# Editing a minibinder against an Aha1-like domain

The target was the Activator of Hsp90 ATPase homologue 1/2-like C-terminal domain-containing protein from Mucilaginibacter.

Target sequence: MKTTTTTDFTTTIMVDRTVREAFDAISDVSGWWAKDFKGRAKILNDVFTVTFGQTFVDFKIAEVVPGEKVVWLVTDCNLHWLKDHKEWKNTSVVWEIAPVGSATEITMTHVGLAPACECYDDCNVGWTRHINGSLYKLLSEGVGQPQ

Starting minibinder: DAEERQLMQILQNNQNQRGISREDIEAFVGRFHERARRRRGDDADSEESRRRFRRLLRRALAFWRRHLRQ

Computed backbone of the complex, before any changes:
């Protein structure tokens, strides 16, 4: 039996940094993703908000497995250009971190962001730019390109 | 194949790395394949899944021999 491919957005980078450095960079949200960042994104139950003009997204750190996994729960949002301004609400950004020899693999999966979502094309481009571009540069070169 | 292209891009971005063994590459490809399989909803025991894994692994090990092996 064959299954039609349907997937939540995911992307992977590999960096010449330790697992600890990778974890710290992910949590440094204003260093790679959003210049307008309020709150804290380090420990379980931390809350933070990213803002891009009229768009905001509220997060809670819902799970931390040190050195391995961090889950950001979207608790509220306003994706102002969409018909469904709350499309990200109750979705999760799941980070998985693992060593690869002296390097580190980082995989992000946005659970609930699937091709059927209104924002999928826009959000695919945005996540790819900020993770494969900005976060990668923050970790590899020390300076990200947050928006 | 988008998954294969993504895998090779990751490796190319890291082509100057030292300290990545054959076993490290095998483990990385295993994790990469397993995530892709789960997203597709494929049975881990399917012949198609095993063929995809072998193809990915072959490509990654060829890259490892050329660029990452000490």
């Amino acid at each position: 039996m064959k299954t039609t491919t349907t997937t939540d957005f995911t992307t992977t980078i590999m960096v010449d940094r330790t697992v600890r450095e990778a974890f710290d960079a992910i949590s440094d949200v204003s260093g790679w993703w959003a210049k307008d960042f309020k709150g804290r994104a380090k420990i379980l139950n931390d809350v933070f908000t990213v803002t891009f003009g009229q768009t905001f997204v509220d997060f809670k750190i819902a799970e931390v497995v040190p050195g391995e996994k961090v889950v950001w729960l979207v608790t509220d949002c306003n994706l102002h250009w969409l018909k469904d301004h709350k499309e990200w609400k109750n979705t999760s950004v799941v980070w998985e971190i693992a060593p690869v020899g002296s390097a580190t693999e980082i995989t992000m999966t946005h659970v609930g962001l699937a091709p059927a979502c209104e924002c999928y094309d826009d959000c695919n481009v945005g996540w790819t730019r900020h993770i494969n571009g900005s976060l990668y540069k923050l970790l590899s070169e020390g300076v990200g390109q947050p928006q | 194949d988008a998954e294969e292209r993504q895998l090779m891009q990751i490796l190319q971005n890291n082509q100057n790395q030292r300290g990545i063994s054959r076993e490290d590459i095998e483990a990385f490809v295993g994790r990469f394949h397993e995530r892709a399989r789960r997203r597709r909803g494929d049975d881990a025991d399917s012949e198609e899944s095993r063929r995809r894994f072998r193809r990915l692994l072959r490509r990654a090990l060829a890259f490892w021999r050329r660029h990452l092996r000490q």

Everything said here about binding comes from computed structures and outcomes, none of them measured.

1. The first design made the edit Q9R in helix 1 of the binder, where the glutamine had no lasting contact with the target. The calculation disfavored it, and the starting sequence remained the incumbent. The arginine found no steady partner either, while backbone hydrogen bonds from binder N13 to target Y136 and from binder G19 to target S102 disappeared. Why those bonds were affected was unclear.

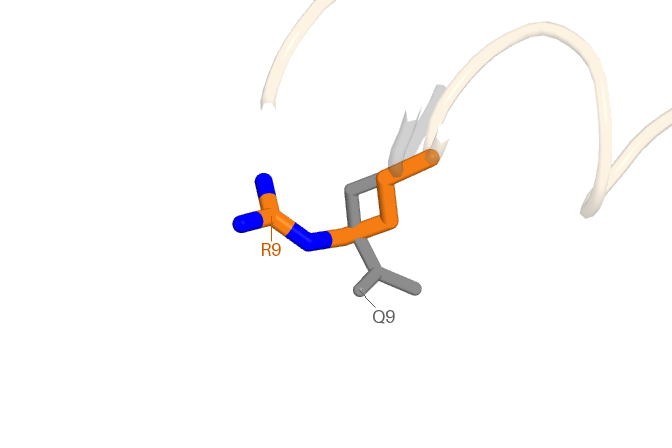
Q9R, with the old side chain gray and the new one orange; target residues are blue in the close-ups, but none is near enough to appear here. Here and below, any dashes link polar atoms that lie close in one sampled model; only those that persist from model to model count as bonds in the text.

2. R39Y replaced an arginine in helix 2 that packed against T10, on a target strand. The result was a large predicted loss, with no reliable placement of the binder. A rigid aromatic ring may have fitted this spot less well than a slender, flexible chain.

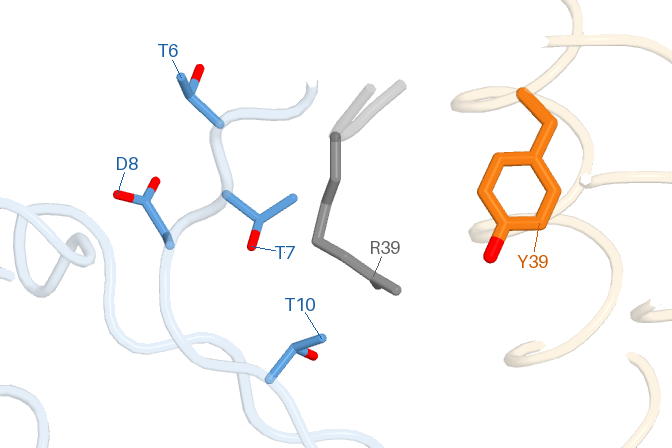
R39Y laid onto the incumbent's pose, with target T6, T7, D8 and T10.

3. N14S shortened a helix 1 asparagine that both lay against target M14 and hydrogen-bonded to its backbone. The modelled interface deteriorated. Serine kept the packing but lost the hydrogen bond, and the link from binder G19 to target S102 went too. It was probably too short to reach the backbone and offered little nonpolar surface in exchange.

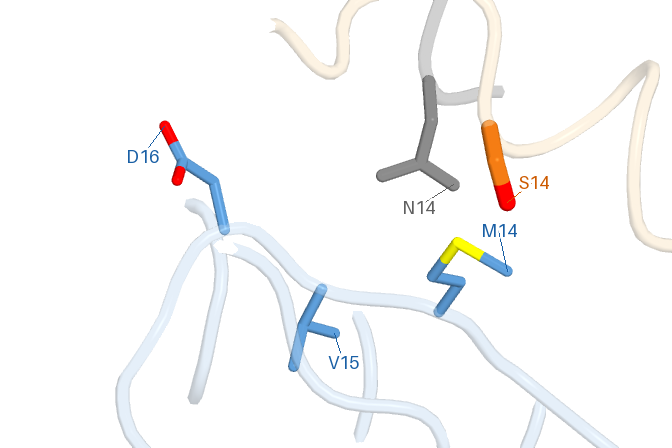
N14S beside target M14, V15 and D16.

4. In helix 2, R31L removed an arginine that formed a salt bridge with target E105 and a hydrogen bond to the backbone of target P99. This was strongly disfavored by the calculation, which could not settle on a bound arrangement. Leucine can make neither interaction, suggesting that the charged tip mattered.

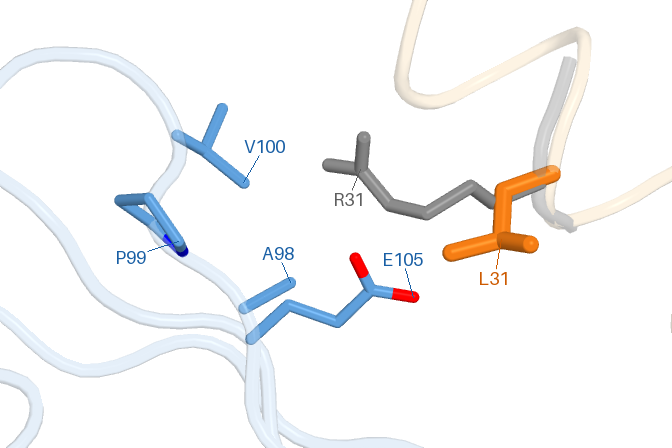
R31L laid onto the incumbent's pose, with target A98, P99, V100 and E105.

5. R18L+R39N changed a binder loop residue whose backbone hydrogen-bonded to target S102, along with the arginine resting on target T10. A large predicted loss followed, and the position of the binder became uncertain. Asparagine may have lacked the reach needed at position 39, but the two edits could not be judged separately.

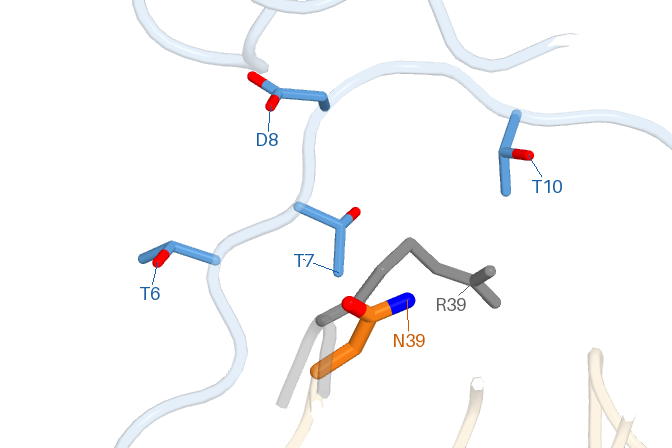
R39N laid onto the incumbent's pose, with target T6, T7, D8 and T10.

6. I10Y altered the helix 1 isoleucine that nestled against target T12 and M14. The modelled interface deteriorated sharply, leaving no trustworthy pose. A compact aliphatic side chain suits a methionine and the methyl group of a threonine, and the longer tyrosine may have crowded that surface.

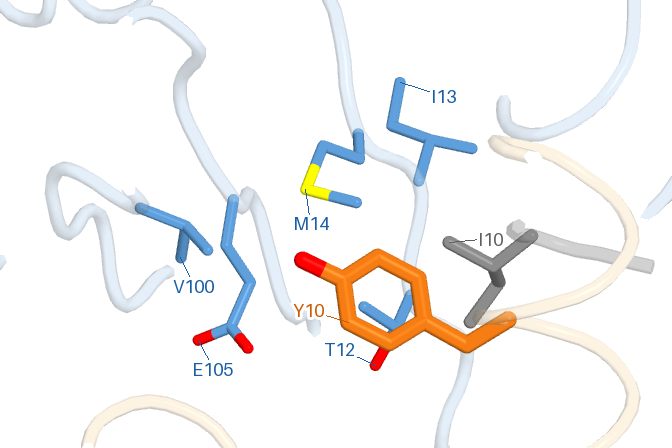
I10Y with target T12, I13, M14, V100 and E105.

7. The next design was R18V+R31M+E48H. Binder R18 had a backbone bond to target S102, R31 engaged target P99 and E105, and E48, in helix 3, had no regular target partner. The calculation strongly disfavored the combination and gave no dependable complex. Losing the charge at position 31 was a plausible cause, given design 4, although the other edits may have contributed.

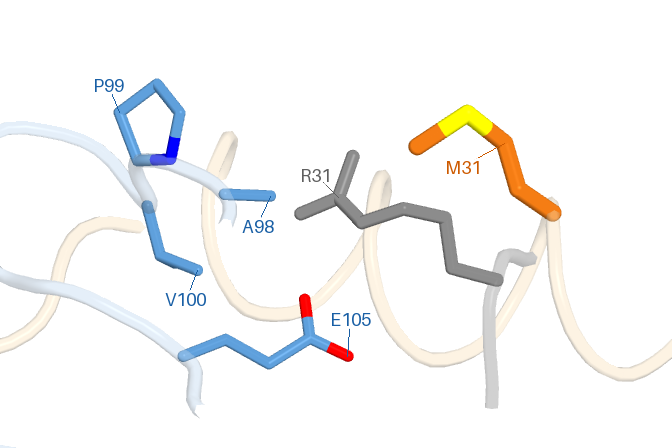
R31M laid onto the incumbent's pose, with target A98, P99, V100 and E105.

8. Q6K changed a helix 1 glutamine that only grazed target T11 and T12. This was a predicted loss. The lysine did hydrogen-bond to the backbone of target T10, and binder R38 gained a salt bridge with target E96. However, binder I10, N13 and Q17 lost their contacts with target M14, Y136 and D16, respectively. The binder seemed to have shifted, at the expense of more valuable contacts along helix 1 and the following loop.

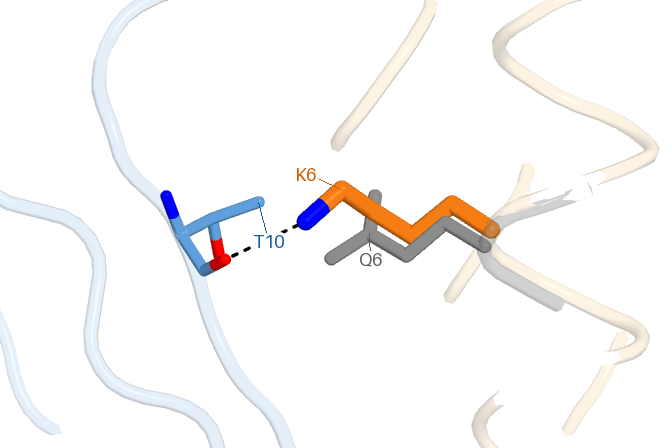
Q6K near target T10, with the old binder laid onto the new pose.

9. I10V+R18H+G19V trimmed the isoleucine on target T12 and M14 and replaced both loop residues whose backbones bonded to target S102. The predicted loss was large, and no convincing pose emerged. Valine may have packed less fully at position 10, or restricted a loop shape that glycine allowed at 19, but no single edit could be blamed.

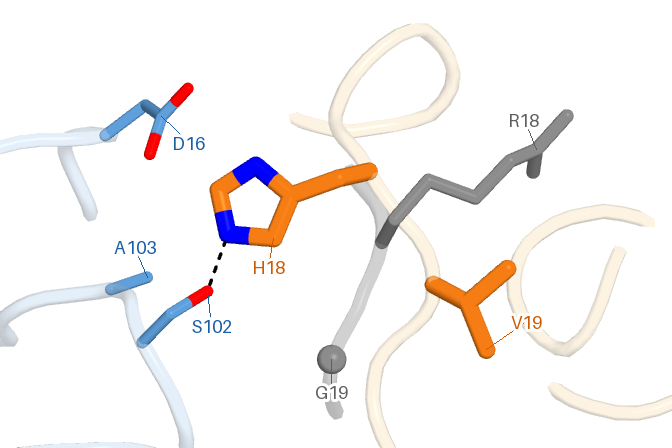
R18H and G19V with target D16, S102 and A103.

10. D24Y replaced a helix 2 aspartate that sat against target V100 and G101 and hydrogen-bonded to the backbone of G101. The calculation came out heavily against it, and the binding geometry was left unresolved. A small carboxylate can accept a hydrogen bond close to a target loop, where tyrosine was probably too bulky.

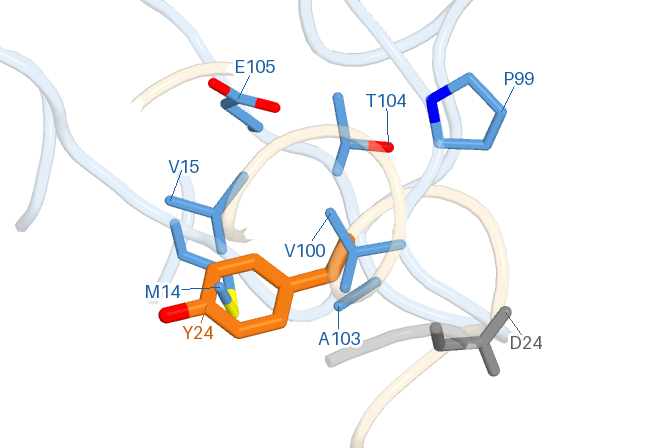
D24Y laid onto the incumbent's pose, with target M14, V15, P99, V100, A103, T104 and E105.

11. R35K+R39K+E48W swapped two helix 2 arginines for lysines and changed the unengaged E48. Binder R35 had formed a salt bridge with target E105 and both packed and hydrogen-bonded with target T107, while R39 touched target T10. The design was disfavored, and its pose was unreliable. Both positive charges were retained, so the broad hydrogen-bonding tip of arginine may have mattered, though the tryptophan could also have been responsible.

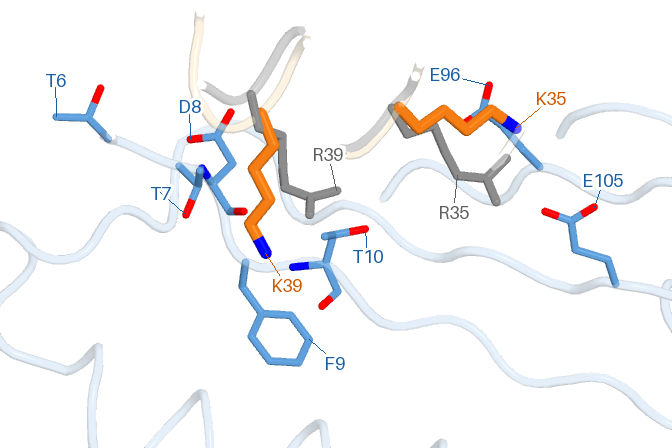
R35K and R39K laid onto the incumbent's pose, with target T6, T7, D8, F9, T10, E96 and E105.

12. N13Q lengthened a helix 1 residue whose backbone hydrogen-bonded to Y136, on a target helix. The modelled interface improved, and this design became the incumbent. Glutamine preserved the backbone bond and also packed against the tyrosine. The extra methylene probably supplied the reach to do so without giving up the polar amide.

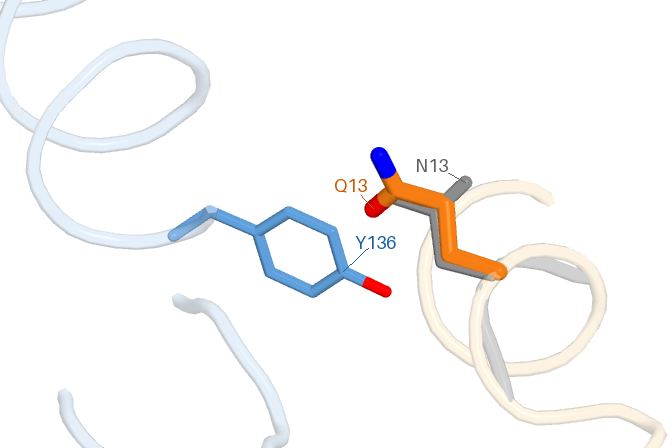
N13Q beside target Y136.

13. N14L+Q17V exchanged two amides for aliphatic side chains. Binder N14 had packed on target M14 and bonded to its backbone, and Q17, in the loop, had touched target D16. The pair gave a large predicted gain and was carried forward. L14 stayed against the methionine, while V17 touched both D16 and A103 of the target. Binder Q13 now packed on target M14 and took over the hydrogen bonding to its backbone. Both backbone bonds to target S102 were lost, as was the contact between binder F28 and target V100. Better nonpolar packing probably outweighed those losses, although the share of each edit was unknown.

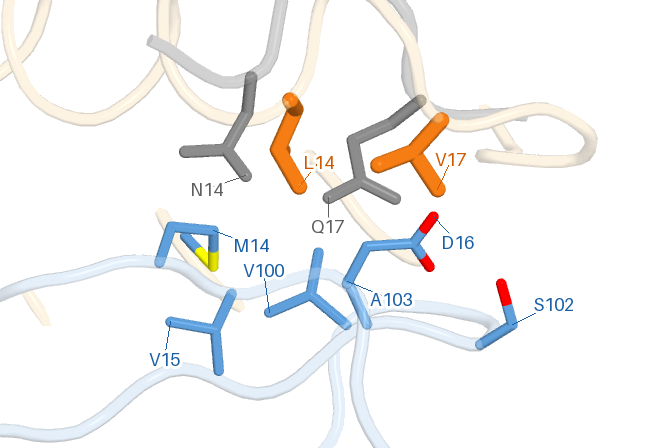
N14L and Q17V with target M14, V15, D16, V100, S102 and A103.

14. R31M was then tested alone. In the new incumbent, the arginine lay against target A98 and still paired with target E105. The modelled interface deteriorated severely, and the binder could not be placed with confidence. Methionine is long and flexible but uncharged, so a similar shape apparently could not substitute for the salt bridge.

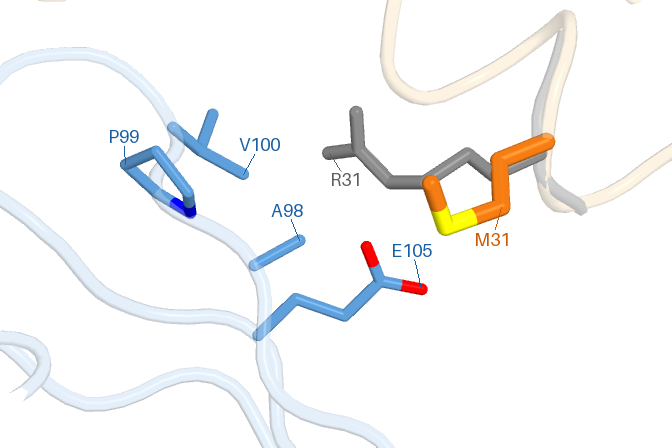
R31M laid onto the incumbent's pose, with target A98, P99, V100 and E105.

15. I20F+R31V enlarged a binder loop residue that packed on target V100 and shortened the arginine at target A98 and E105. This was strongly disfavored, with no credible bound structure. The missing salt bridge could have been enough to account for it, so little could be concluded about phenylalanine at position 20.

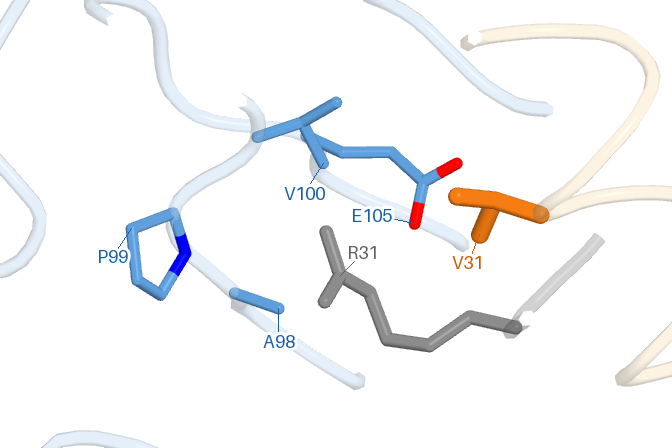
R31V with target A98, P99, V100 and E105.

16. R31H+G41T put histidine in place of that same arginine, and changed a binder loop glycine that just brushed target T6. The outcome was a large predicted loss. H31 made only glancing contact with target A98 and E105, and T41 remained marginal at target T6. Binder F28 regained target V100, but binder R35 lost a salt bridge it had been making with target E96. Histidine, shorter and mostly neutral, was probably a poor partner for E105, though its effect was not isolated.

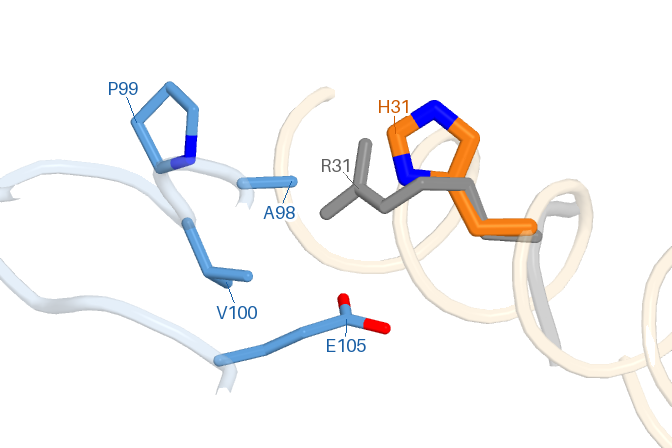
R31H with target A98, P99, V100 and E105.

17. Q6N+Q9R+R39Q changed two helix 1 glutamines that had no persistent target contact in the incumbent. It also replaced R39, which by now packed on target T6 and T10 and bonded to the backbone of target D8. The calculation favored this design, making it the incumbent. N6 stayed unengaged, R9 hydrogen-bonded to the backbone of target T12, and binder Q13 added packing on target I13. Q39 kept the bond to target D8 and packed on target T7, suggesting that a flexible hydrogen-bond donor could serve there without a charge. Q9R alone had been disfavored in design 1, so its new bond apparently depended on the other sequence changes. The gain could be credited only to the three edits together.

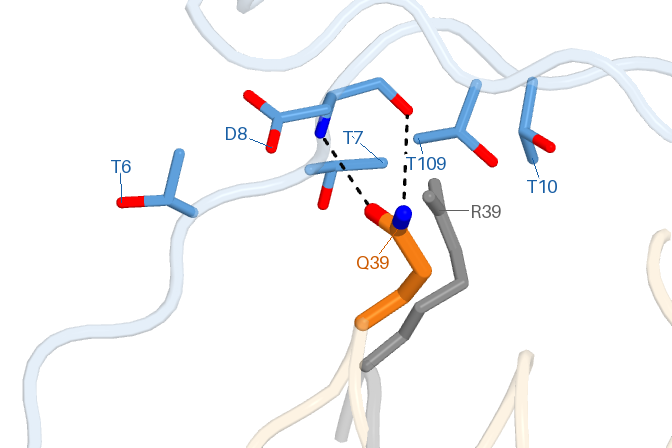
R39Q with target T6, T7, D8, T10 and T109.

18. R40L changed a helix 2 residue that hydrogen-bonded to target T5 through its backbone. The prediction was essentially unchanged, and the incumbent was retained. Leucine packed against T5 and the hydrogen bond was no longer seen, so one modest contact may simply have replaced another.

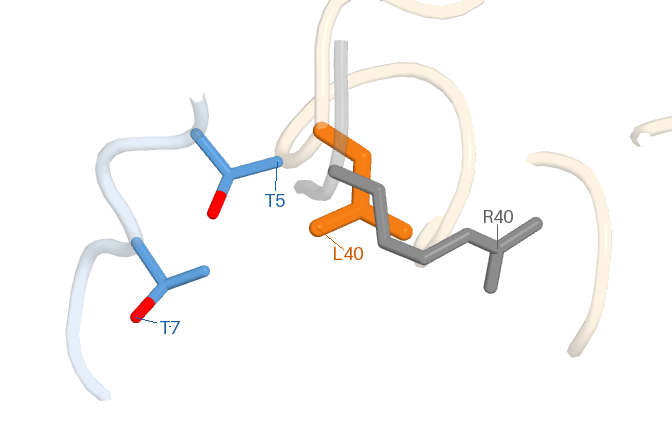
R40L with target T5 and T7.

The best design overall was design 17, carrying Q6N+Q9R+N13Q+N14L+Q17V+R39Q. It represented a large predicted gain over the start, and its interface was modelled with confidence.

Final sequence: DAEERNLMRILQQLQNVRGISREDIEAFVGRFHERARRQRGDDADSEESRRRFRRLLRRALAFWRRHLRQ

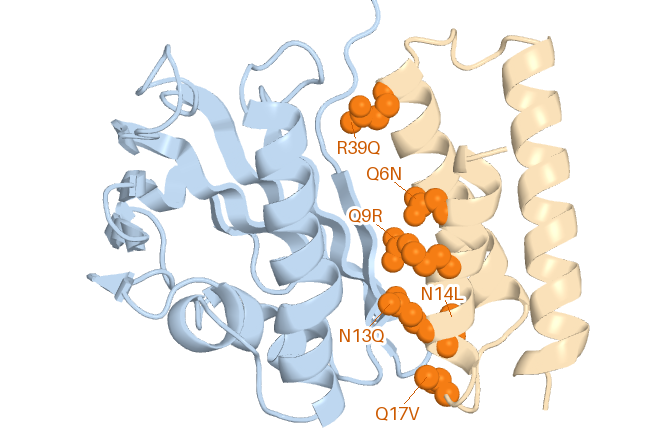
The final complex, with the target pale blue, the binder pale orange and the side chains that differ from the start as orange spheres.

What the predictions favored against this target was nonpolar packing around its M14, next to charge pairing at its E105. In the preferred binder, I10, L14 and F28 covered the methionine, while V17 and I20 extended the packing to target A103 and V100. Glutamine suited binder position 13, where it reached target I13, M14 and Y136 and bonded to the M14 backbone.

In helix 2, the clearest preference was for arginine at position 31, paired with target E105, since every design that replaced it was strongly disfavored. Binder R35 shared that glutamate and also engaged target T107, while the small, polar D24 bonded to the backbone of target G101. At the periphery, binder R9 and Q39 bonded to the backbones of target T12 and D8, though they were favored only as part of a combination. Position 40 tolerated either arginine or leucine.

The predictions argued against removing the charge at binder position 31, placing tyrosine at 10, 24 or 39, and shrinking 14 to serine. They also disfavored lysine at position 6, whose added hydrogen bond came at the cost of contacts around target M14, D16 and Y136.